Side-chain recognition between a nanobody and a DUF6922 protein

The target is a DUF6922 domain-containing protein from the Microgenomates group.

Target sequence: MSKAKIKSTKLPGFLRDYFWDVRFDELDIKKSRFFVLKRVLDRADTGALRWLLRNYNTKEIVEVLYTTRDISQVTANFWTDYLKLDRKKVICLQKPHSPIQWGLSS

Starting nanobody (VHH), numbered sequentially along the chain: QLQLVESGGGLVQAGGSMRLSCAASGFSSLYVVGWHRQAPGKQRELVAKILRDITYYDDSVKGRFTISRDNTKNTVYLQMNSLKVEDTAVYYCAAELIGYEPGETYWGQGTQVTVSS

Predicted starting complex, target first:
Amino acid sequence: MSKAKIKSTKLPGFLRDYFWDVRFDELDIKKSRFFVLKRVLDRADTGALRWLLRNYNTKEIVEVLYTTRDISQVTANFWTDYLKLDRKKVICLQKPHSPIQWGLSS
Amino acid sequence: QLQLVESGGGLVQAGGSMRLSCAASGFSSLYVVGWHRQAPGKQRELVAKILRDITYYDDSVKGRFTISRDNTKNTVYLQMNSLKVEDTAVYYCAAELIGYEPGETYWGQGTQVTVSS
Repeated sequence: MSKAKIKSTKLPGFLRDYFWDVRFDELDIKKSRFFVLKRVLDRADTGALRWLLRNYNTKEIVEVLYTTRDISQVTANFWTDYLKLDRKKVICLQKPHSPIQWGLSS
Repeated sequence: QLQLVESGGGLVQAGGSMRLSCAASGFSSLYVVGWHRQAPGKQRELVAKILRDITYYDDSVKGRFTISRDNTKNTVYLQMNSLKVEDTAVYYCAAELIGYEPGETYWGQGTQVTVSS
């Protein structure tokens, strides 16, 4: 069999510079998907973005957009329009909740 | 310092074509760039935008309009084909940057597109 059917779950080396603050070789496409998507969506050049779209489906991208504020509003806004999402569900596009608002009126 | 300058607008007959350009100066890089339009008495609406090579179009222009960018010239284009009277509006170029200022949109001054029947 000359065609490669074995798919590594390791990140390709060209992505290394996106992950300067962690042990790159410990990242895994499936196990680290939330972290990888959060990091790459904001910072991807064209090649990294194409890689991301080949390796993650729409549902995985939507999960990240619905559950984190750790993506820039610019990036989240683009994908919200592109994927036709309900903006009210995209957490980083909402106003931040004040952590000291319990027991106080504003 | 940061400036977006639209050009290419004017008068065109329905069914015709027109190409808008948006030249960006003072930007070290562009991230999300797009075109919005505002018809008289209406709110400004998104027409098309591009992130890297990923394009988005409003349903009203899909198949008729094409957004593209030339990163070597820091310029974004909107090719408008099969123009309709309802496409009459002021068209604005918009740019959004990561890491430059917190999530702000930069706007051009606009270019008038008038489609006559």

Every structure and every effect on binding described here comes from computation rather than experiment.

The first design carries L51V, and the predicted effect is strongly negative. In the starting nanobody, L51 of the CDR2 loop rests against target F78, an aromatic residue on a helix. Valine is also hydrophobic, but it is shorter and branches closer to the backbone, so it may fail to reach that ring. The variant has no reliable modelled position on the target, and the starting design remains the current lead.

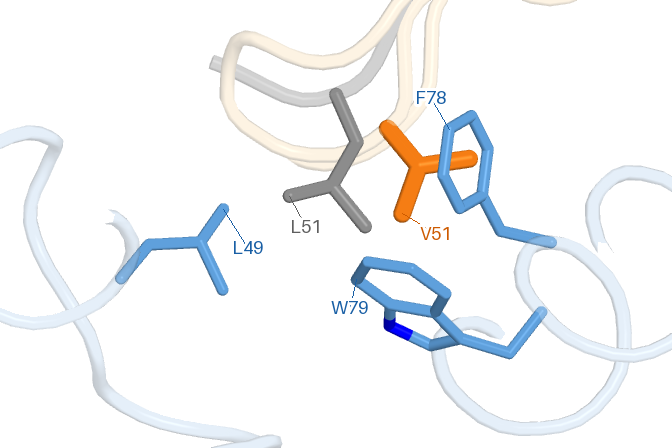
L51V is laid onto the earlier design's pose near target L49, F78 and W79, with the old side chain gray, the new one orange and target residues blue. Dashes in these pictures mark polar contacts in a single prediction; a bond that most other predictions lack is treated as absent in the text.

The pair I54Y/E96M underperforms the current lead in silico by a wide margin. Binder I54, in CDR2, nestles among target L49, F78, W79 and Y82, while binder E96, in CDR3, touches target V74. The edits bring a bulky ring to a hydrophobic cluster and remove a negative charge. No dependable complex emerges, and either edit could be responsible.

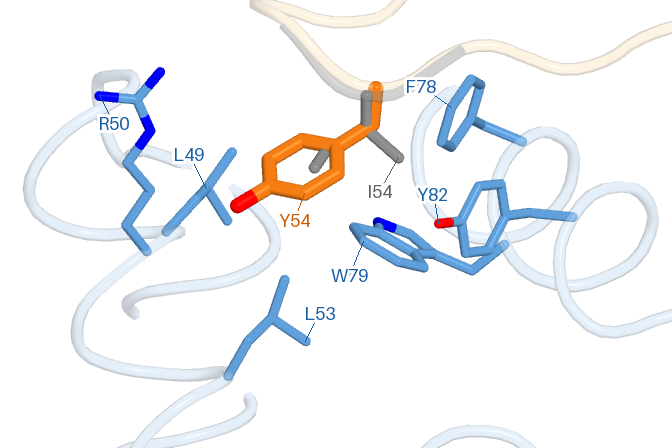
I54Y is shown among target L49, L53, F78, W79 and Y82.

Y31H/E96D is predicted to be very harmful. In the current lead, Y31 of CDR1 lies against target V74 and T75 and forms a hydrogen bond with the latter, and binder E96 also meets target V74. Both replacements are smaller and may reach this patch less well, but the variant cannot be placed with enough certainty to tell.

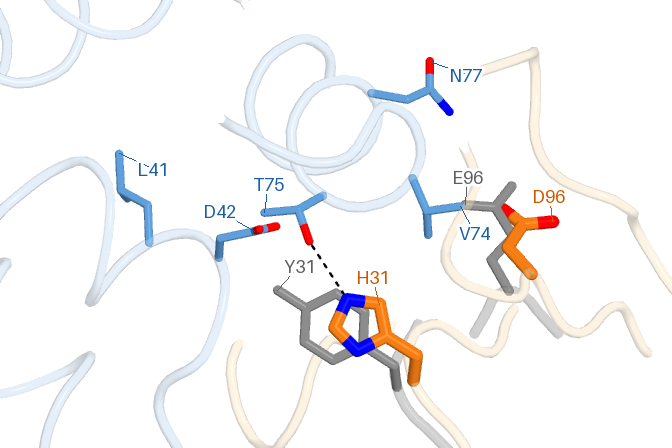
Y31H and E96D appear with target L41, D42, V74, T75 and N77.

For L51F/E101D, the predicted effect is again strongly negative. Binder L51 contacts target F78, whereas binder E101, in CDR3, has no consistent partner. That makes the rigid phenylalanine ring the more obvious suspect, although the binding mode is uncertain and an indirect effect through CDR3 cannot be excluded.

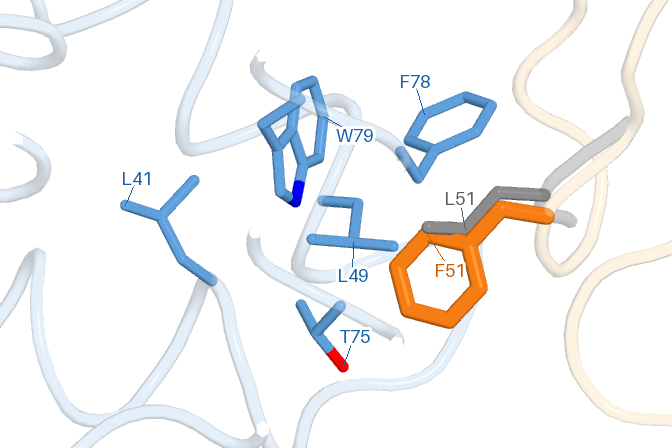
L51F is drawn beside target L41, L49, T75, F78 and W79.

E96D on its own greatly underperforms in silico. The binder's aspartate keeps both the charge of glutamate and its contact with target V74, so the contacts do not explain the loss. The result does show that, in this setting, removing a single methylene group is enough for a large predicted penalty.

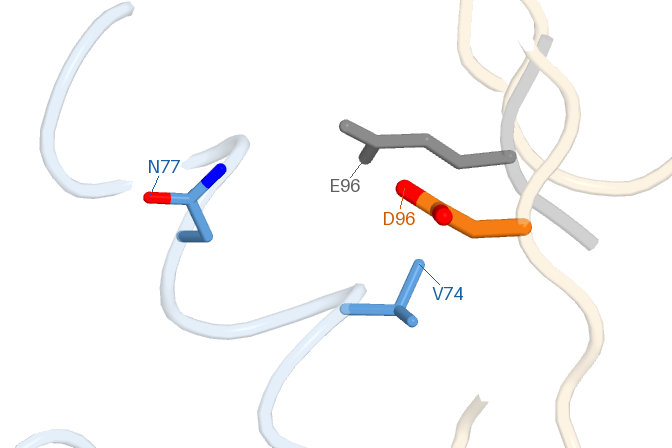
E96D is shown next to target V74 and N77.

The design with Y31H/L51Y is predicted to be harmful. Binder H31 keeps the contact with target V74 and the hydrogen bond to T75, but no longer nestles against T75. Binder Y51 reaches beyond target F78 to L49, T75 and W79, and forms a hydrogen bond with the backbone of target L41.

Elsewhere, the backbone of binder D53 gains a hydrogen bond to target T46, and binder E96 gains one to target N77. Against this, binder D53 loses its salt bridge to target R50, and binder K49 and I98 lose their close packing with target D81 and D42, respectively. A residue can evidently gain neighbours while the design as a whole loses ground. Neither edit is kept.

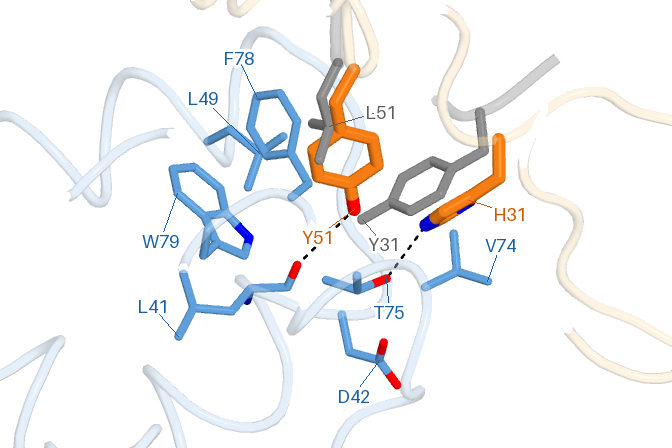
L51Y and Y31H appear with target L41, L49, V74, T75, F78 and W79.

Y31H/Y56F has a large negative predicted effect. Binder Y56, in CDR2, lies against target D81 and Y82, and phenylalanine preserves its ring while removing the hydroxyl. Lost polarity beside an acidic residue might matter, as might the smaller ring facing target V74 and T75. The modelled complex is unreliable, and the two causes cannot be separated.

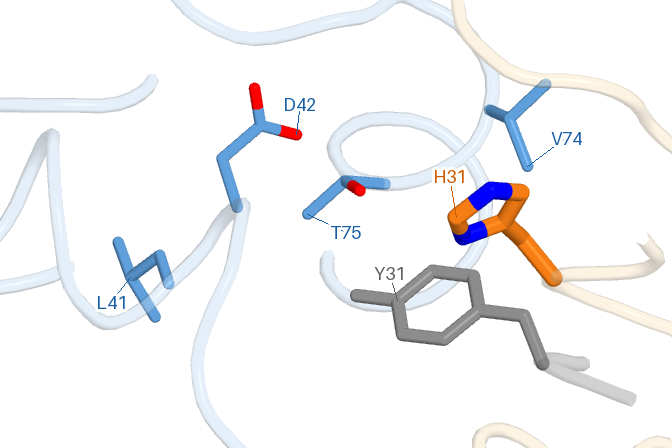
Y31H is drawn near target L41, D42, V74 and T75.

Combining Y31H/I54V gives a design that underperforms severely in silico. Along with the change beside target V74 and T75, it trims a carbon from the binder side chain lodged among target L49, F78, W79 and Y82. Poorer filling of that cluster is plausible, but no trustworthy arrangement is found and the blame may be shared. The starting design is still the current lead.

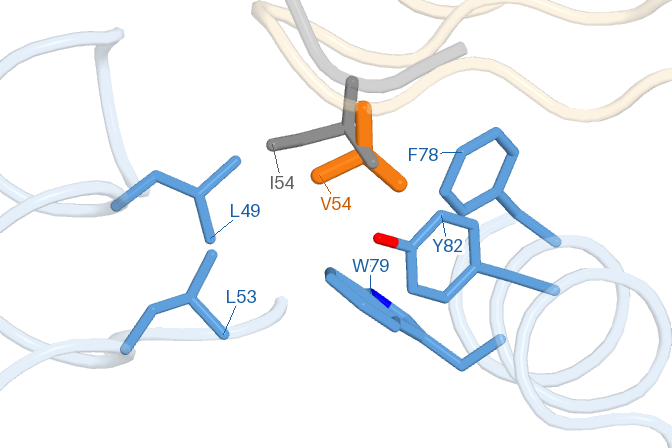
I54V is laid onto the earlier design's pose among target L49, L53, F78, W79 and Y82.

The single edit Y56H outperforms the current lead in silico. Binder H56 retains the contacts with target D81 and Y82 and adds target F78. A compact ring with polar nitrogens may suit this boundary between aromatic and acidic residues, although no hydrogen bond from it is modelled and the added contact need not be the cause. Y56H is carried forward as the current lead.

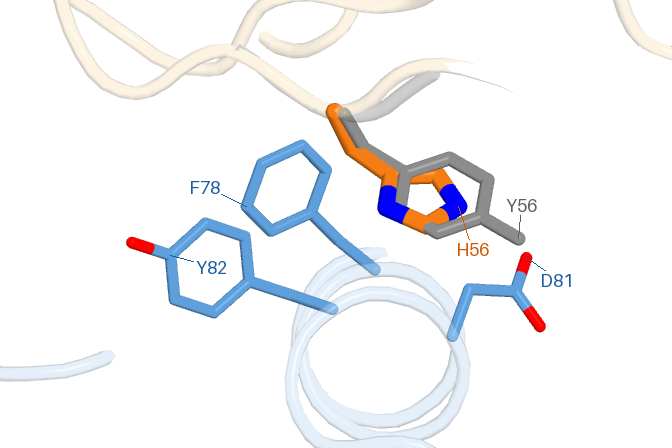
Y56H is shown against target F78, D81 and Y82.

On that background, L97F/I98L is predicted to be very harmful. In the binder's CDR3, L97 only grazes target V74, and I98 leans on target D42. Both edits preserve hydrophobic character while changing shape, which may disturb how the loop sits. The prediction does not settle on a complex, so the cause stays open.

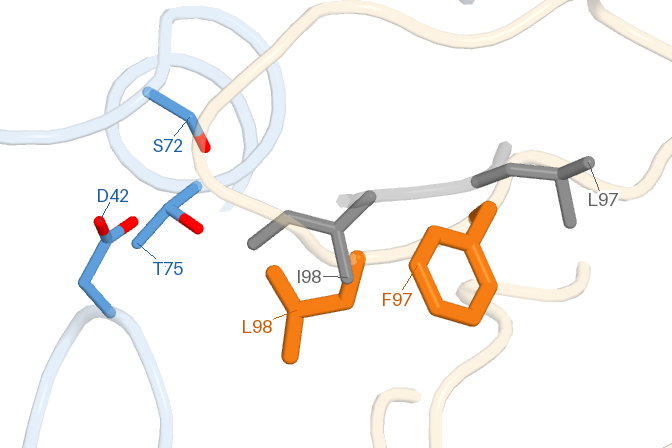
I98L and L97F appear near target D42, S72 and T75.

With V32W, the predicted effect is strongly negative. Binder V32, in CDR1, fits against target V74 and F78, which lie about a turn apart on a helix. Tryptophan is far larger and probably cannot be accommodated so close to that surface. Consistent with this, the variant finds no convincing placement.

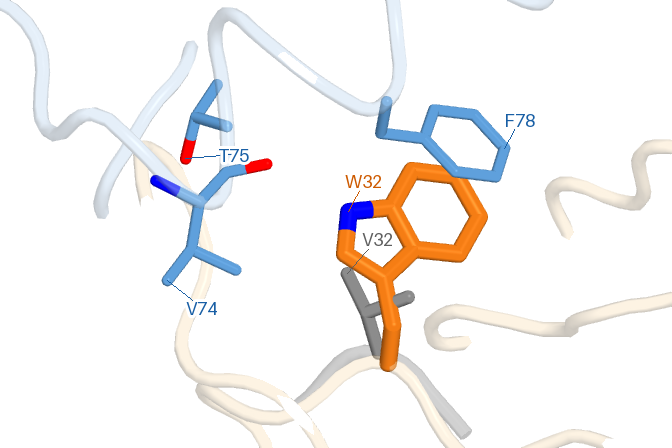
V32W is laid onto the earlier design's pose beside target V74, T75 and F78.

K49R/I50Y, in CDR2, underperforms the current lead by a wide margin in silico. Binder K49 lies along target F78 and D81 and forms a salt bridge with D81, a good use of lysine's hydrocarbon stem and charged tip. Binder I50 just brushes target F78. Arginine keeps the charge in a broader group and tyrosine adds bulk next door, so either could upset the fit. The resulting geometry is uncertain, and both edits are dropped.

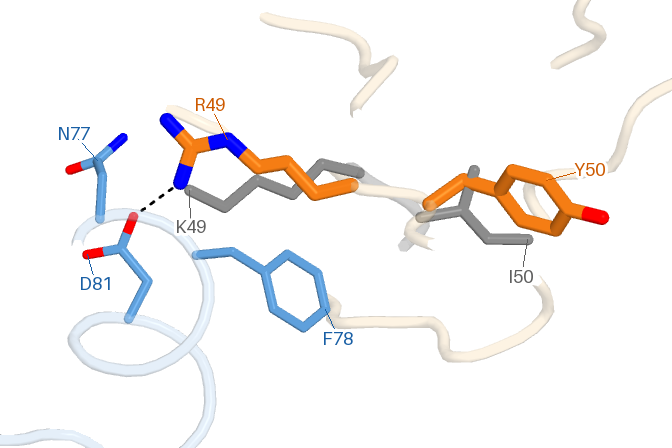
K49R and I50Y are drawn with target N77, F78 and D81.

Y31E/I98W is predicted to be helpful. In the current lead, binder Y31 touches target V74 and T75 and forms hydrogen bonds with T75 and the backbone of target L41. Glutamate keeps only the V74 contact. At binder position 98, isoleucine's contact with target D42 gives way to tryptophan lying against target Q73.

The nanobody also shifts on the target. Binder R52 gains a hydrogen bond to the backbone of target D42 and a contact with target R43, while leaving target L49. Binder D53 meets target D45 and gives up its salt bridge to target R50, and binder I54 moves off target L53. The benefit may come from this reseating of CDR2 along target residues 42 to 45, but neither edit can be credited alone. Both join Y56H in the current lead.

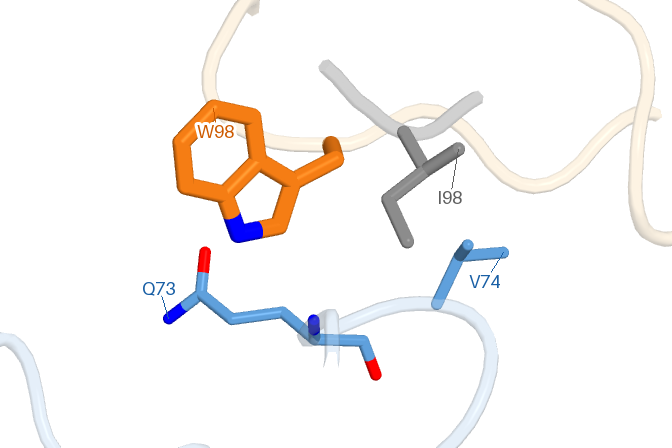
I98W is shown near target Q73 and V74, with the old binder laid onto the new pose.

Applied to this lead, E96D is predicted to be harmless, with about the same result as its parent. Binder E96 now forms a hydrogen bond with target N77 and sits near the like charge of target D81. Aspartate keeps the hydrogen bond, touches target V74 and avoids the close approach of charges, yet brings no clear gain, so glutamate stays. The same edit is very costly in the starting design, which shows how much tolerance depends on the surrounding interface.

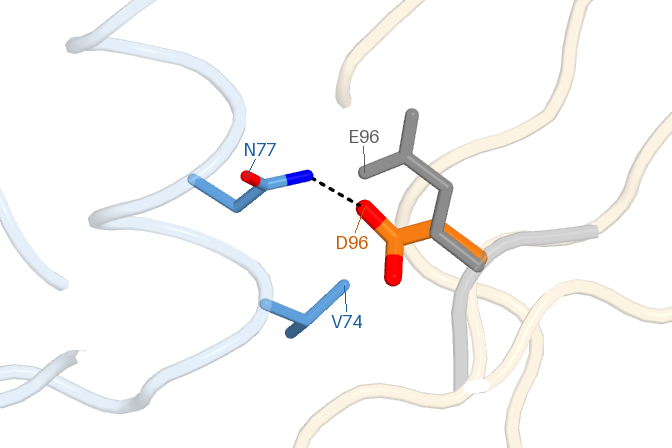
E96D appears alongside target V74 and N77.

L51Y/R52N has a strongly negative predicted effect. Binder Y51 adds target L49 and W79 to its contact with F78. Binder N52 keeps the hydrogen bond to the backbone of target A44 and touches target D45 and T46, but loses arginine's links to target D42 and R43.

The nanobody moves as well. Binder E96 and P102 reach target V74 and Q73, respectively, while binder E31, K49 and D53 lose their packing against target V74, D81 and D45. The larger ring, the shorter reach of asparagine, or both may pull the interface out of register. The current lead is unchanged.

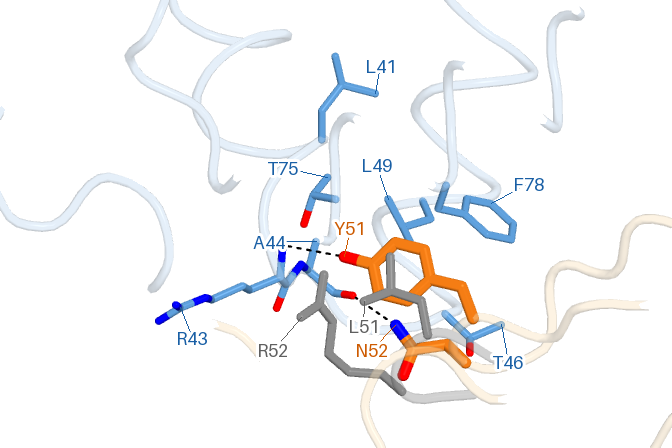
L51Y and R52N are drawn among target R43, A44, T46, L49 and F78.

I54V, now made alone, underperforms in silico. In the current lead, binder I54 spans target A44, D45, L49, F78 and W79. Valine keeps target D45, F78 and W79 and picks up Y82, but loses A44 and L49. Isoleucine's extra carbon appears to help fill the space between the target's loop and helices, and isoleucine is retained.

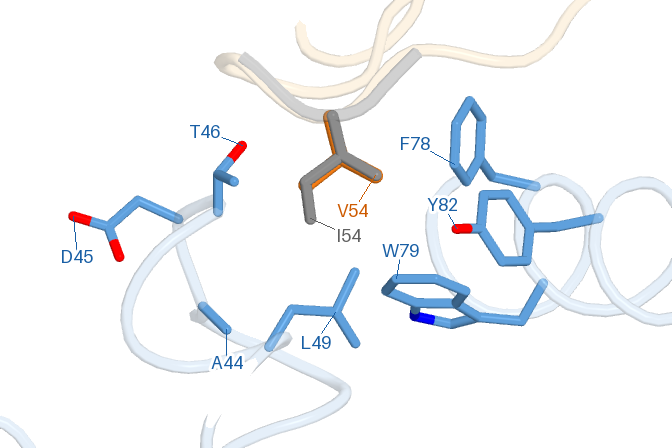
I54V is shown with target A44, D45, L49, F78, W79 and Y82.

The pair D53T/H56Y is predicted to be harmful. Binder T53 preserves aspartate's hydrogen bonds with target T46 but loses its snug fit against target D45 and T46. The restored binder Y56 touches target F78, D81 and Y82, just as histidine does, and binder L46 gains a contact with target D81. Looser packing at position 53 may contribute, as may the reversal of an earlier helpful edit, although the contacts do not reveal why histidine would be preferred. Neither edit is adopted.

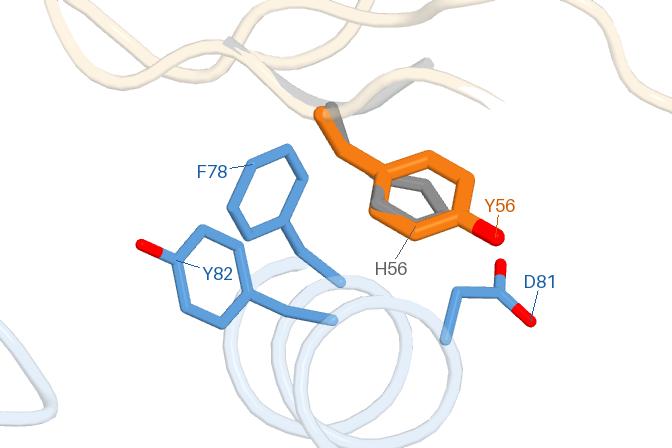
H56Y appears against target F78, D81 and Y82.

The design carrying I50V/R52L greatly underperforms in silico. Binder I50 has only a glancing contact with target F78, whereas binder R52 forms hydrogen bonds with the backbone of target D42 and A44 and lies against target R43. Leucine's side chain cannot donate such bonds, which is the likelier explanation, but the edits are not separated and no reliable complex is obtained.

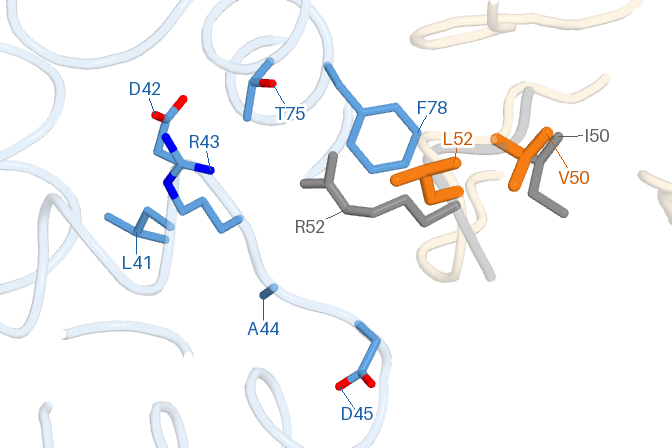
R52L and I50V are laid onto the earlier design's pose near target D42, R43, A44, D45 and F78.

The best design overall is Y31E/Y56H/I98W. It far outperforms the starting nanobody in silico, and its interface is predicted with confidence.

Final sequence: QLQLVESGGGLVQAGGSMRLSCAASGFSSLEVVGWHRQAPGKQRELVAKILRDITHYDDSVKGRFTISRDNTKNTVYLQMNSLKVEDTAVYYCAAELWGYEPGETYWGQGTQVTVSS

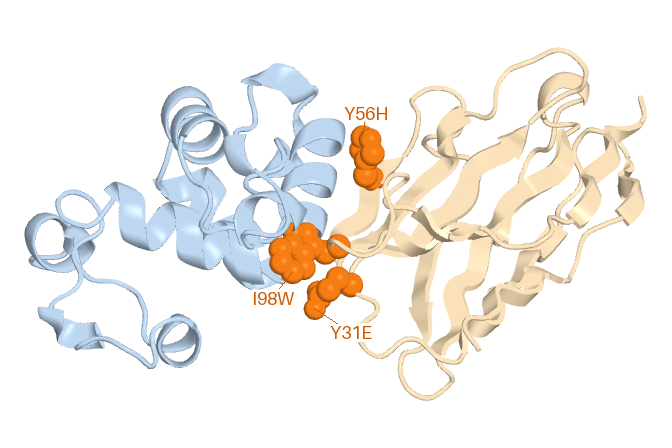
The whole final complex is shown with the target pale blue, the binder pale orange and the side chains changed by Y31E/Y56H/I98W as orange spheres.

The predictions favor a binder that surrounds target F78 with moderately sized aliphatic side chains: valine at 32, leucine at 51 and isoleucine at 54, the last also reaching target L49 and W79. Polar CDR2 residues flank this core. On one side, binder R52 donates hydrogen bonds to the backbone of target D42 and A44, and binder D53 engages target D45 and T46. On the other, binder K49 pairs with target D81, and histidine is preferred at binder position 56 beside target D81 and Y82. The binder's framework residue D59 adds a salt bridge to target K84.

Near target Q73 and V74, the predictions favor binder E31 and W98 taken together, and with them either glutamate or aspartate at 96 can form a hydrogen bond with target N77. They disfavor shrinking binder position 51 or 54 to valine and enlarging 32 to tryptophan. Designs with aromatic rings at 50, 51, 54 or 97, or with replacements for binder K49, R52 or D53, also fare poorly, though that evidence comes only from paired edits. On this surface, keeping a residue's chemical class or adding contacts is no assurance of better predicted binding, and the exact length and shape of each side chain appear to matter.